# Side chain by side chain: a minibinder for a Peptidase S74 domain-containing protein

The surface this binder covers is a long helical stretch, lined with leucines and isoleucines and dotted with polar side chains, plus a neighbouring patch of helix and loop. It belongs to a Peptidase S74 domain-containing protein from Bacteroidota, and the sequence here may be just one domain.

Target: MKRTISLIAIAMMGFVAQTNAQTVKQANITPITNSLSTIVKLDPISFTYDKDWLQKLNLKPSQSGFNIEQLTKINPQLVVNQQLNYNEGKNNNRTVVVQKVDYEMLIPMLVGSIKEQQQQIDALKAELRALKSKTAK

Starting design: MSEEDERFLRSFRRNFSLLRELAEELEELEEEEDEDDEEEAEEIAAQLAAVQLIGRTMRQSLRQLAQRNPDSPAAREAREILQRAAEAQ

Folding the sequences together gives this model.
Amino acid sequence: MKRTISLIAIAMMGFVAQTNAQTVKQANITPITNSLSTIVKLDPISFTYDKDWLQKLNLKPSQSGFNIEQLTKINPQLVVNQQLNYNEGKNNNRTVVVQKVDYEMLIPMLVGSIKEQQQQIDALKAELRALKSKTAK
Amino acid sequence: MSEEDERFLRSFRRNFSLLRELAEELEELEEEEDEDDEEEAEEIAAQLAAVQLIGRTMRQSLRQLAQRNPDSPAAREAREILQRAAEAQ
Repeated sequence: MKRTISLIAIAMMGFVAQTNAQTVKQANITPITNSLSTIVKLDPISFTYDKDWLQKLNLKPSQSGFNIEQLTKINPQLVVNQQLNYNEGKNNNRTVVVQKVDYEMLIPMLVGSIKEQQQQIDALKAELRALKSKTAK
Repeated sequence: MSEEDERFLRSFRRNFSLLRELAEELEELEEEEDEDDEEEAEEIAAQLAAVQLIGRTMRQSLRQLAQRNPDSPAAREAREILQRAAEAQ
């Protein structure tokens, strides 16, 4: 009988069958609200950094984005402070803060805004149907 | 183009088409409205105003997509749509 070989194989298959990747679960889930009202307030801009900073931090010379001062007043959660290091000589490391738009958080707000717009359109369709039934002859 | 951008643009185009159809139906009702029915006229005007407001907010959402990745094909399409909308004004 070849059941002893099967026991080793079964044990290895059992290990594989029981090894599930554990996921980190989300908690305290709440819907995003007012996505559309936030998105419509954002004004896109084109900008540059000071030439000295471009060289020290190796930044792109021209960028598109949003006005950080305006964005901070509208929704500070969309602003991320990034600390960057640069050298001004041997053993002379310094730190500066560059403020950036959190484009990853912007994605769910864009999705929320299009869903709010879809709800508004569906509501208008229902109102139009009601209006047509009132005016039907 | 990213899957998220493509999905957003597809939803945008669908909503824009539906909004245009609503506007056209409301304009037809406005042309045929009974002049003696002030309640009907006010409701048609209110719905047309709502259509215009939604149209403005949809264009702002599209502008934000264009800024997320300005060099992308999605951003190029968004800017072309916005330009056509401005010319139709």

The minibinder has 89 residues and lays its first two helices against the target. In each round, a script makes a few swaps in the running best, which is initially the starting design. Every structure and outcome here is computed; none is measured.

## Round 1: F8V, R14Q and I54Q

The binder's Phe8 rests on target Leu110 and Ile114, its Arg14 grazes Gln118, and its Ile54 leans on Gln120. Are these swaps likely to strengthen binding?

Result: No, they probably weaken it.

The variant has no reliable modelled position on the target. Valine may be too short to replace the ring, and glutamine makes position 54 polar, but their effects cannot be separated. The starting design stays.

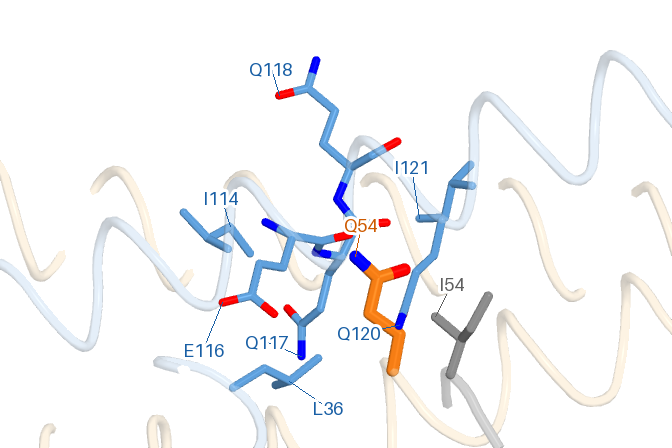
I54Q overlaid on the earlier pose near target Gln117, Gln120 and Ile121, with the old side chain gray, the new one orange and target residues blue. Each close-up shows one of several predicted models, with close polar atoms joined by dashes; a bond that most other predictions lack is treated as absent in the text.

## Round 2: N15R and I54T

Binder Asn15 lies against target Gln118 and Ile121, while binder Ile54 meets Gln120. What happens to predicted binding with these swaps?

Result: It decreases.

No convincing complex emerges, and both swaps are dropped. Arginine may be too long for position 15, or threonine's hydroxyl may sit poorly at 54.

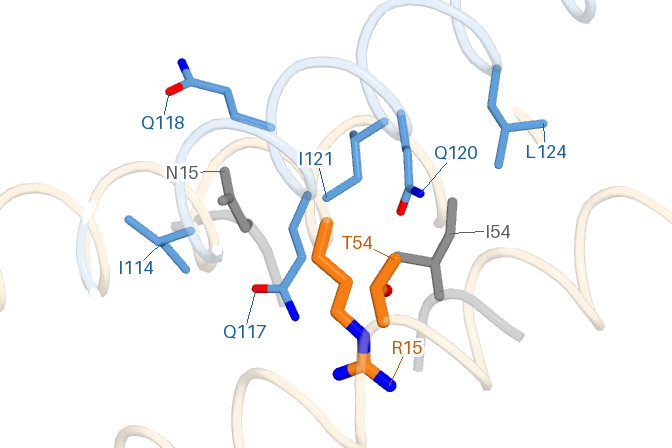
N15R and I54T overlaid on the earlier pose, with target Gln118, Gln120 and Ile121.

## Round 3: Q47L, Q64S and P70R

Binder Gln47 touches target Glu127. Binder Gln64 hydrogen-bonds to the target's Ile39 backbone and nestles among Ile39, Leu42 and Phe66, while binder Pro70 just brushes target Ser64. Does predicted binding go down?

Result: No, it stays about level.

Binder Leu47 keeps the Glu127 contact, Ser64 only skims the hydrophobic pocket, and Arg70 finds no steady partner. Binder Leu29 also loses target Leu131. Glutamine's hydrogen bond at 64 seems dispensable, but the running best is unchanged.

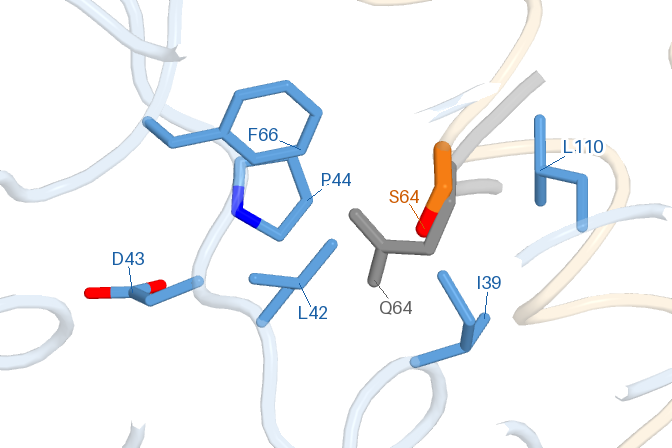
Q64S beside target Ile39, Leu42 and Phe66.

## Round 4: M58R, Q60Y and Q64A

Binder Met58 sits against target Gln117. Binder Gln60 touches target Val40 and hydrogen-bonds to its backbone, and binder Gln64 occupies the pocket by Phe66. How would you describe the impact on binding?

Result: Negative, most likely.

The modelled placement becomes uncertain, and nothing is kept. Serine at 64 was tolerated in round 3, so suspicion leans toward the new charge at 58 or the bulky ring at 60.

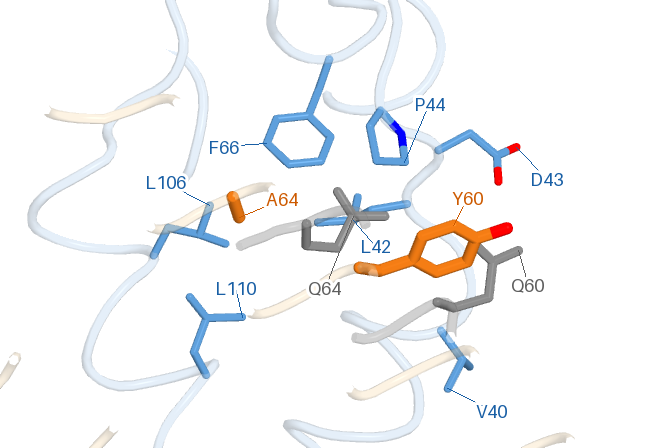
Q64A and Q60Y with target Val40, Leu42 and Phe66.

## Round 5: L22R and Q67L

Binder Leu22 fits against target Leu124, Lys125 and Leu128. Binder Gln67 touches target Pro44 and Phe66 and hydrogen-bonds to the Gly65 backbone. Is this pair likely to strengthen binding?

Result: No, it probably weakens it.

The prediction cannot settle on a complex, so the pair is discarded. Arginine brings charge among leucines and near a lysine, while leucine at 67 has no side-chain hydrogen bond to offer. Either could hurt.

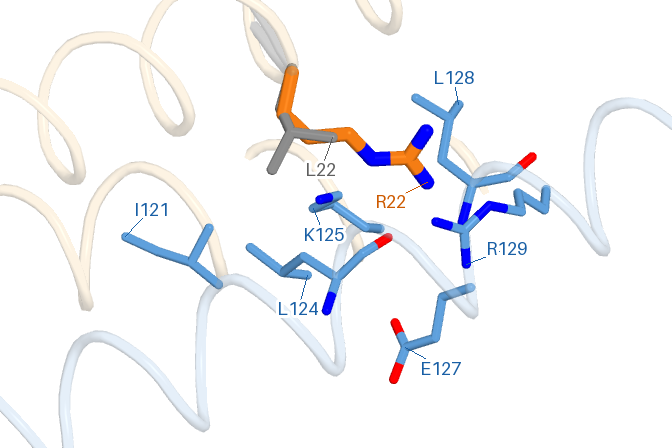
L22R overlaid on the earlier pose, facing target Leu124, Lys125 and Leu128.

## Round 6: E4L and F8R

Binder Glu4 only grazes target Ile107, and binder Phe8 covers Leu110 and Ile114. What happens to predicted binding after these swaps?

Result: It decreases.

No dependable binding arrangement appears, and the starting design remains. Putting a charge on a greasy patch is the likelier problem. Both variants lacking Phe8 fare worse, although each carries other swaps.

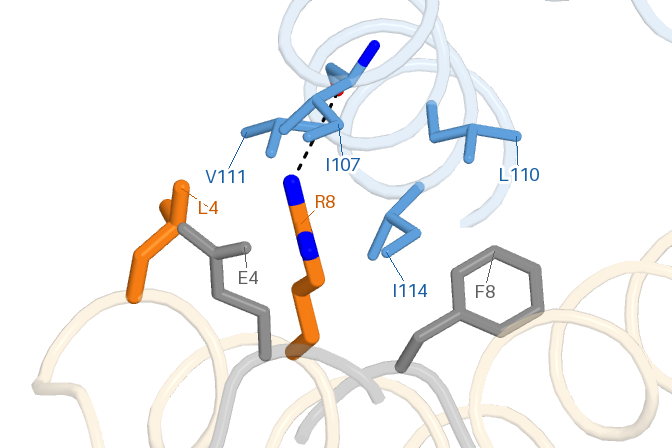
F8R and E4L opposite target Ile107, Leu110, Val111 and Ile114.

## Round 7: S11Y and L19M

Binder Ser11 makes glancing contact with target Ile114, and binder Leu19 presses on Ile121. Does predicted binding go down with these replacements?

Result: Yes, it goes down.

The binder's location is left in doubt, and neither swap survives. Tyrosine may need more room than serine leaves, or flexible methionine may fit less snugly than leucine.

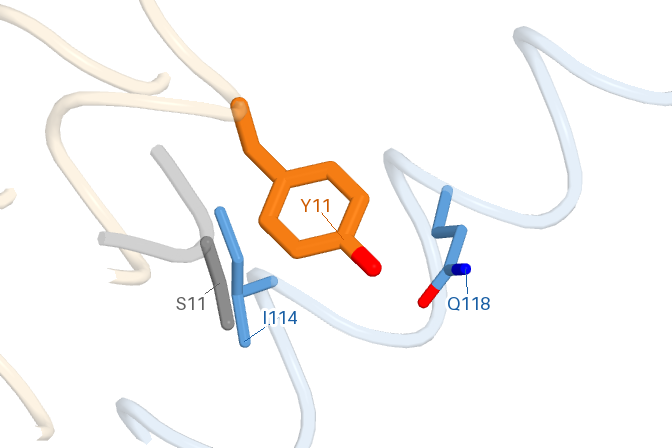
S11Y overlaid on the earlier pose, near target Ile114 and Gln118.

## Round 8: L26K and E43L

Binder Leu26 contacts target Leu128. Binder Glu43 lies on target Leu131 and forms a salt bridge with Lys134. How would you describe this pair's impact on binding?

Result: Negative, most likely.

There is no trustworthy model of the complex, so both are set aside. One swap puts a charge against a leucine and the other removes a charge pairing, and either might explain the drop.

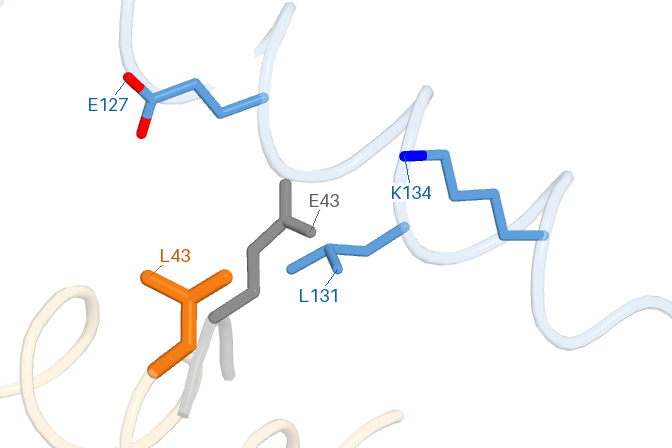
E43L beside target Glu127, Leu131 and Lys134.

## Round 9: N15Q, T57S and S61D

Binder Asn15 touches target Gln118 and Ile121. Binder Thr57 contacts target Leu36 and Val40, and its backbone hydrogen-bonds to Gln117. Binder Ser61 lightly brushes target Ile39, Leu110, Ser113 and Gln117. Are these swaps likely to strengthen binding?

Result: Yes, likely. This variant becomes the running best.

Binder Gln15 keeps Ile121 and hydrogen-bonds to target Gln118 and the Ile114 backbone. Ser57 gives up the hydrophobic contacts but bonds to Gln117. Asp61 rests on Leu110 and hydrogen-bonds to Ser113 and Gln117.

Elsewhere, binder Phe8 gains target Ile107 and Val111, Ser11 settles on Ile114, and Ile44 loses Leu131. The gain plausibly comes from polar groups reaching polar partners, though no single swap can claim it.

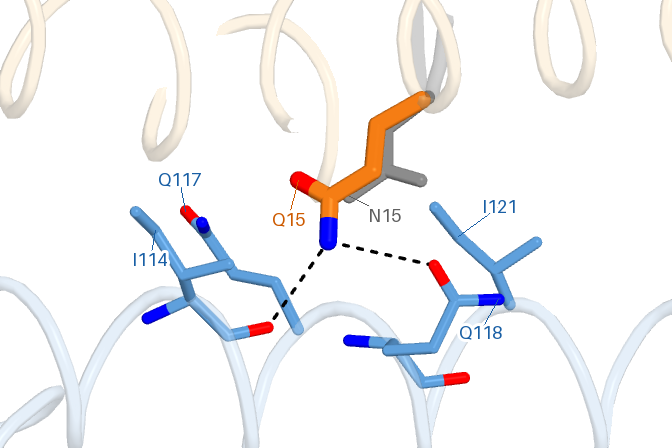
N15Q among target Ile114, Gln117, Gln118 and Ile121.

## Round 10: F12W, L22Q and E43P

Binder Phe12 rests on target Ile114, Leu22 meets Leu124, Lys125 and Leu128, and Glu43 pairs with Lys134 while touching Leu131. What happens to predicted binding here?

Result: It decreases sharply.

No credible docking remains, and the round 9 design stands. Tryptophan may crowd its site, glutamine weakens a hydrophobic contact, and proline tends to disrupt helices. All could contribute.

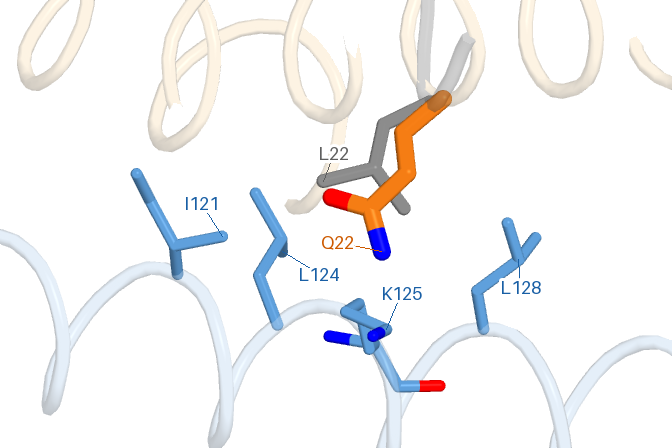
L22Q overlaid on the earlier pose, against target Leu124, Lys125 and Leu128.

## Round 11: E33D, I54T and D61R

Binder Glu33 sits in a loop with no steady target partner. Binder Ile54 now touches target Gln120 and Ile121, and Asp61 lies on Leu110 while bonding to Ser113 and Gln117. Does predicted binding go down?

Result: Yes, a long way.

The complex cannot be modelled with confidence, and the swaps are dropped. Arginine probably cannot reproduce the hydrogen bonds that a short aspartate accepts. Threonine at 54 also featured in round 2's decline, so it may share the blame.

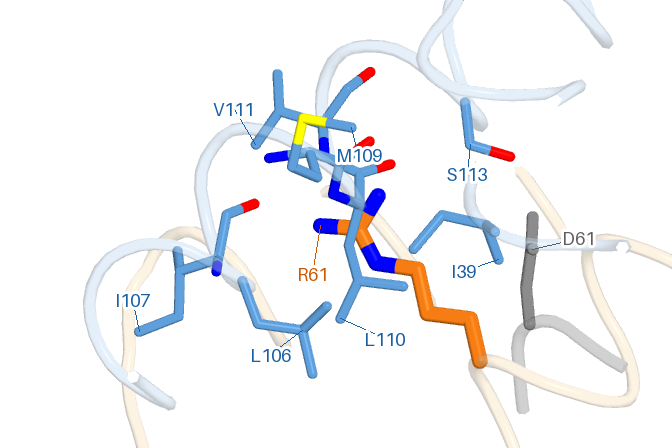
D61R overlaid on the earlier pose, near target Ile39, Leu110 and Ser113.

## Round 12: I54V and Q64V

Binder Ile54 contacts target Gln120 and Ile121, while binder Gln64 now lies against Phe66 alone. How would you describe the impact of two valines on binding?

Result: Strongly positive, most likely. Both enter the running best.

Binder Val54 keeps its neighbours and adds target Gln117. Val64 tucks among target Ile39, Phe66, Leu106 and Leu110. New hydrogen bonds link binder Gln15 to Gln117, Gln60 to the Ile39 backbone and Gln67 to the Gly65 backbone.

A compact hydrocarbon seems to suit the greasy pocket at 64. At 54, valine resembles threonine without the hydroxyl, hinting that polarity was the earlier trouble. Neither valine is tested alone.

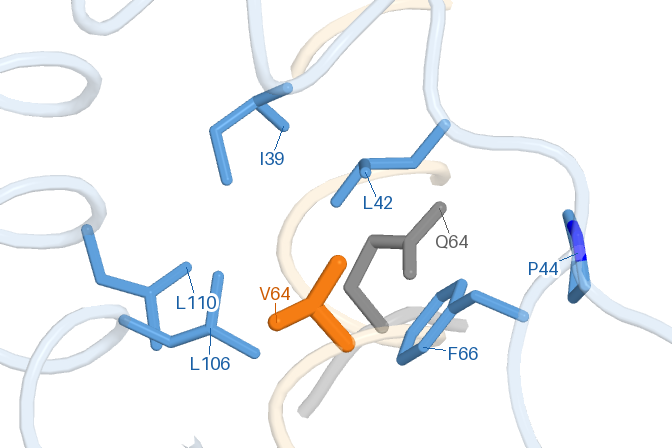
Q64V with target Ile39, Phe66, Leu106 and Leu110.

## Round 13: Q15P and D61A

Binder Gln15 touches target Ile121 and hydrogen-bonds to Gln117 and the Ile114 backbone. Binder Asp61 contacts target Leu110 and bonds to Ser113 and Gln117. Are these replacements likely to strengthen binding?

Result: No, they probably weaken it greatly.

The binder finds no well-defined seat, and the round 12 design stays. Neither new side chain can hydrogen-bond, and proline may also bend the first helix.

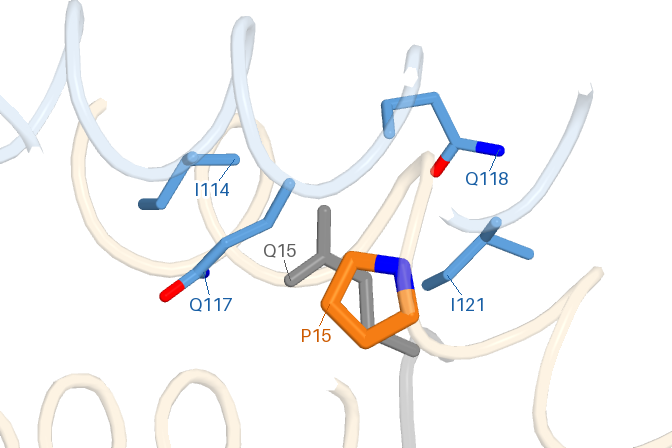
Q15P overlaid on the earlier pose, by target Ile114, Gln117 and Ile121.

## Round 14: F12Y and Q15N

Binder Phe12 leans on target Ile114, and binder Gln15 reaches Ile121, Gln117 and the Ile114 backbone. What happens to predicted binding with these swaps?

Result: It stays roughly put.

Binder Tyr12 still meets Ile114, while Asn15 keeps Ile121 but loses the hydrogen bonds. Binder Leu18 gains target Lys125, and Met58 loses a backbone bond to Gln117. Gln15's bonds therefore look optional, which points toward proline or the loss of Asp61 in round 13. The running best is unchanged.

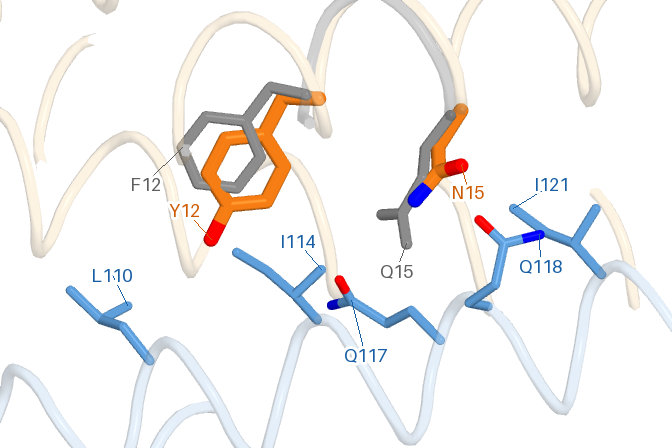
Q15N and F12Y near target Ile114, Gln117 and Ile121.

## Round 15: S11R, L18P and E43D

Binder Ser11 touches target Ile114, Leu18 touches Ile121, and Glu43 meets Leu131 and salt-bridges to Lys134. Does predicted binding go down after these swaps?

Result: Yes, steeply.

The prediction offers no firm placement, and none is kept. Proline within the first helix is an obvious suspect, though a bulky arginine or a shortened acid could also matter.

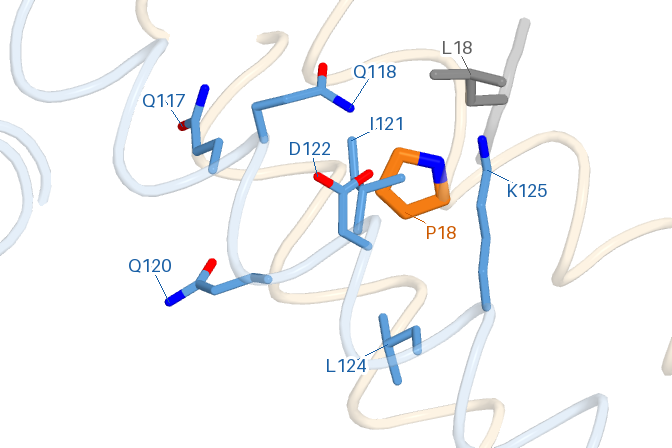
L18P overlaid on the earlier pose, opposite target Ile121 and Lys125.

## Round 16: L19Q and E39F

Binder Leu19 sits against target Ile121, whereas binder Glu39 has no lasting target contact. How would you describe their replacements' impact on binding?

Result: Strongly negative, most likely.

The modelled complex is unreliable, so the running best holds. Only position 19 was in steady contact, suggesting that an amide is a poor partner for Ile121, although the new phenylalanine could act indirectly.

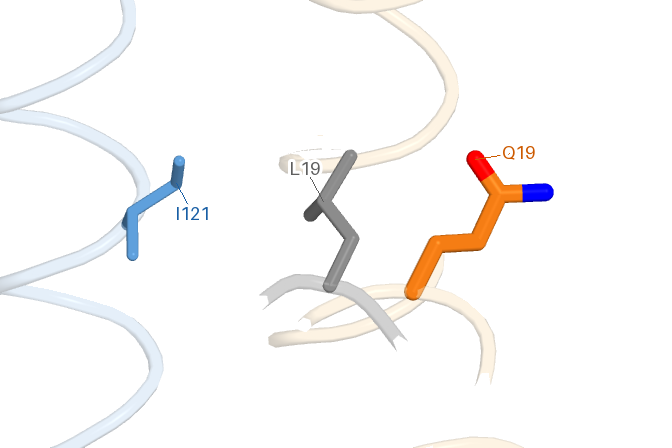
L19Q overlaid on the earlier pose, next to target Ile121.

## Round 17: L18D, S57W and L82A

Binder Leu18 contacts target Ile121, and binder Ser57 hydrogen-bonds to Gln117. Leu82, in the binder's third helix, has no steady target partner. Is this trio likely to strengthen binding?

Result: Yes, likely. All three join the running best.

Binder Asp18 keeps Ile121 and forms a salt bridge with target Lys125. Trp57 spreads over target Leu36, Val40 and Gln117, while Ala82 stays clear of the target. Binder Gln67 gains a bond to the Ile45 backbone, though Val54 loses Gln120 and Met58 loses its backbone bond to Gln117. The charge pair and the broad ring are plausible contributors, in unknown shares.

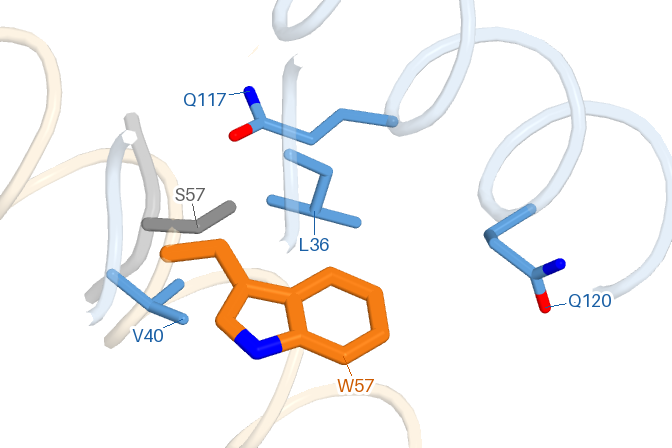
S57W with target Leu36, Val40 and Gln117.

## Round 18: E43Q, W57Y and M58E

Binder Glu43 touches target Leu131, Trp57 covers Leu36, Val40 and Gln117, and Met58 merely grazes Gln117. What happens to predicted binding with these changes?

Result: It decreases sharply, and the swaps are discarded.

The binder shifts on the target. Its Gln43 has no steady contact, Tyr57 retains only Val40, and Glu58 hydrogen-bonds to Ser113. Binder Glu4 and Phe8 lose Ile107, and Ser11 loses Ile114. Binder Gln15 gains packing against Gln117, and Asp18 bonds to Gln118 but approaches the like-charged target Asp122. Lost hydrophobic contact and that repulsion probably outweigh the new bonds.

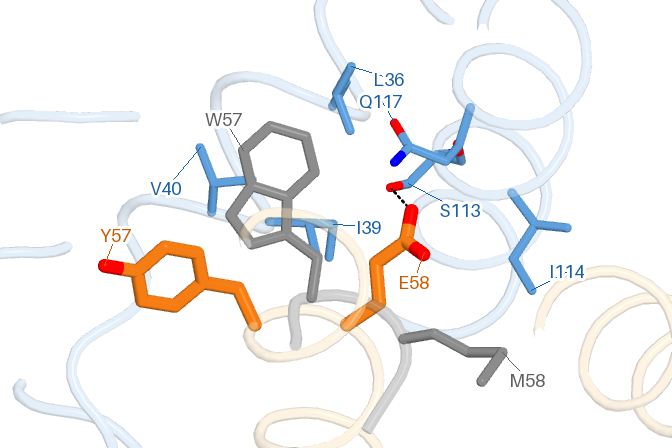
W57Y and M58E near target Leu36, Val40 and Ser113, with the old binder overlaid on the new pose.

## The overall best

The round 17 design comes out on top, with a confidently modelled interface and far better predicted binding than the start. Its net swaps are N15Q, L18D, I54V, T57W, S61D, Q64V and L82A.

Final design: MSEEDERFLRSFRRQFSDLRELAEELEELEEEEDEDDEEEAEEIAAQLAAVQLVGRWMRQDLRVLAQRNPDSPAAREAREIAQRAAEAQ

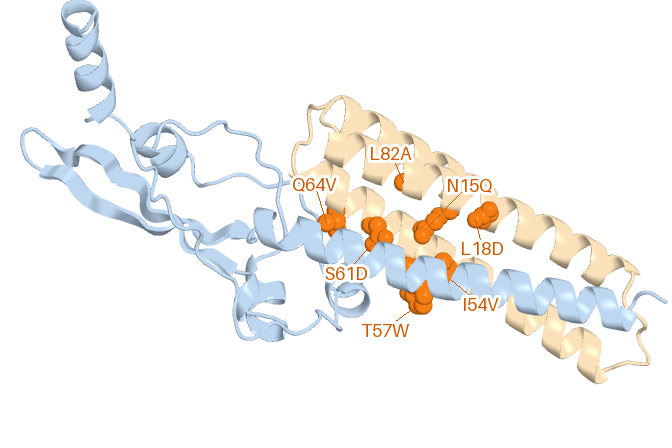
The whole final complex, with the target pale blue, the binder pale orange and side chains that differ from the start as orange spheres.

## What this target wants

The predictions favor a hydrophobic stripe along the binder's first helix: aromatic rings at 8 and 12 over target Ile114 and its neighbours, then leucines at 19, 22 and 26 against Ile121, Leu124 and Leu128. On the second helix, they favor valine at 54, tryptophan at 57 over target Leu36 and Val40, and valine at 64 in the pocket by Phe66.

Polar residues look best where they have partners. Binder Asp61 meets target Ser113 and Gln117, Asp18 pairs with Lys125, and Gln60 and Gln67 bond to the target's backbone. Position 15 appears to accept glutamine or asparagine.

The predictions disfavor prolines within the contact helices, polar or charged residues at 8, 19, 22, 26 and 54, bulk at 11, charge at 58, and replacing Glu43 or Asp61. Because every swap is tried alongside others, these preferences remain inferences about combinations.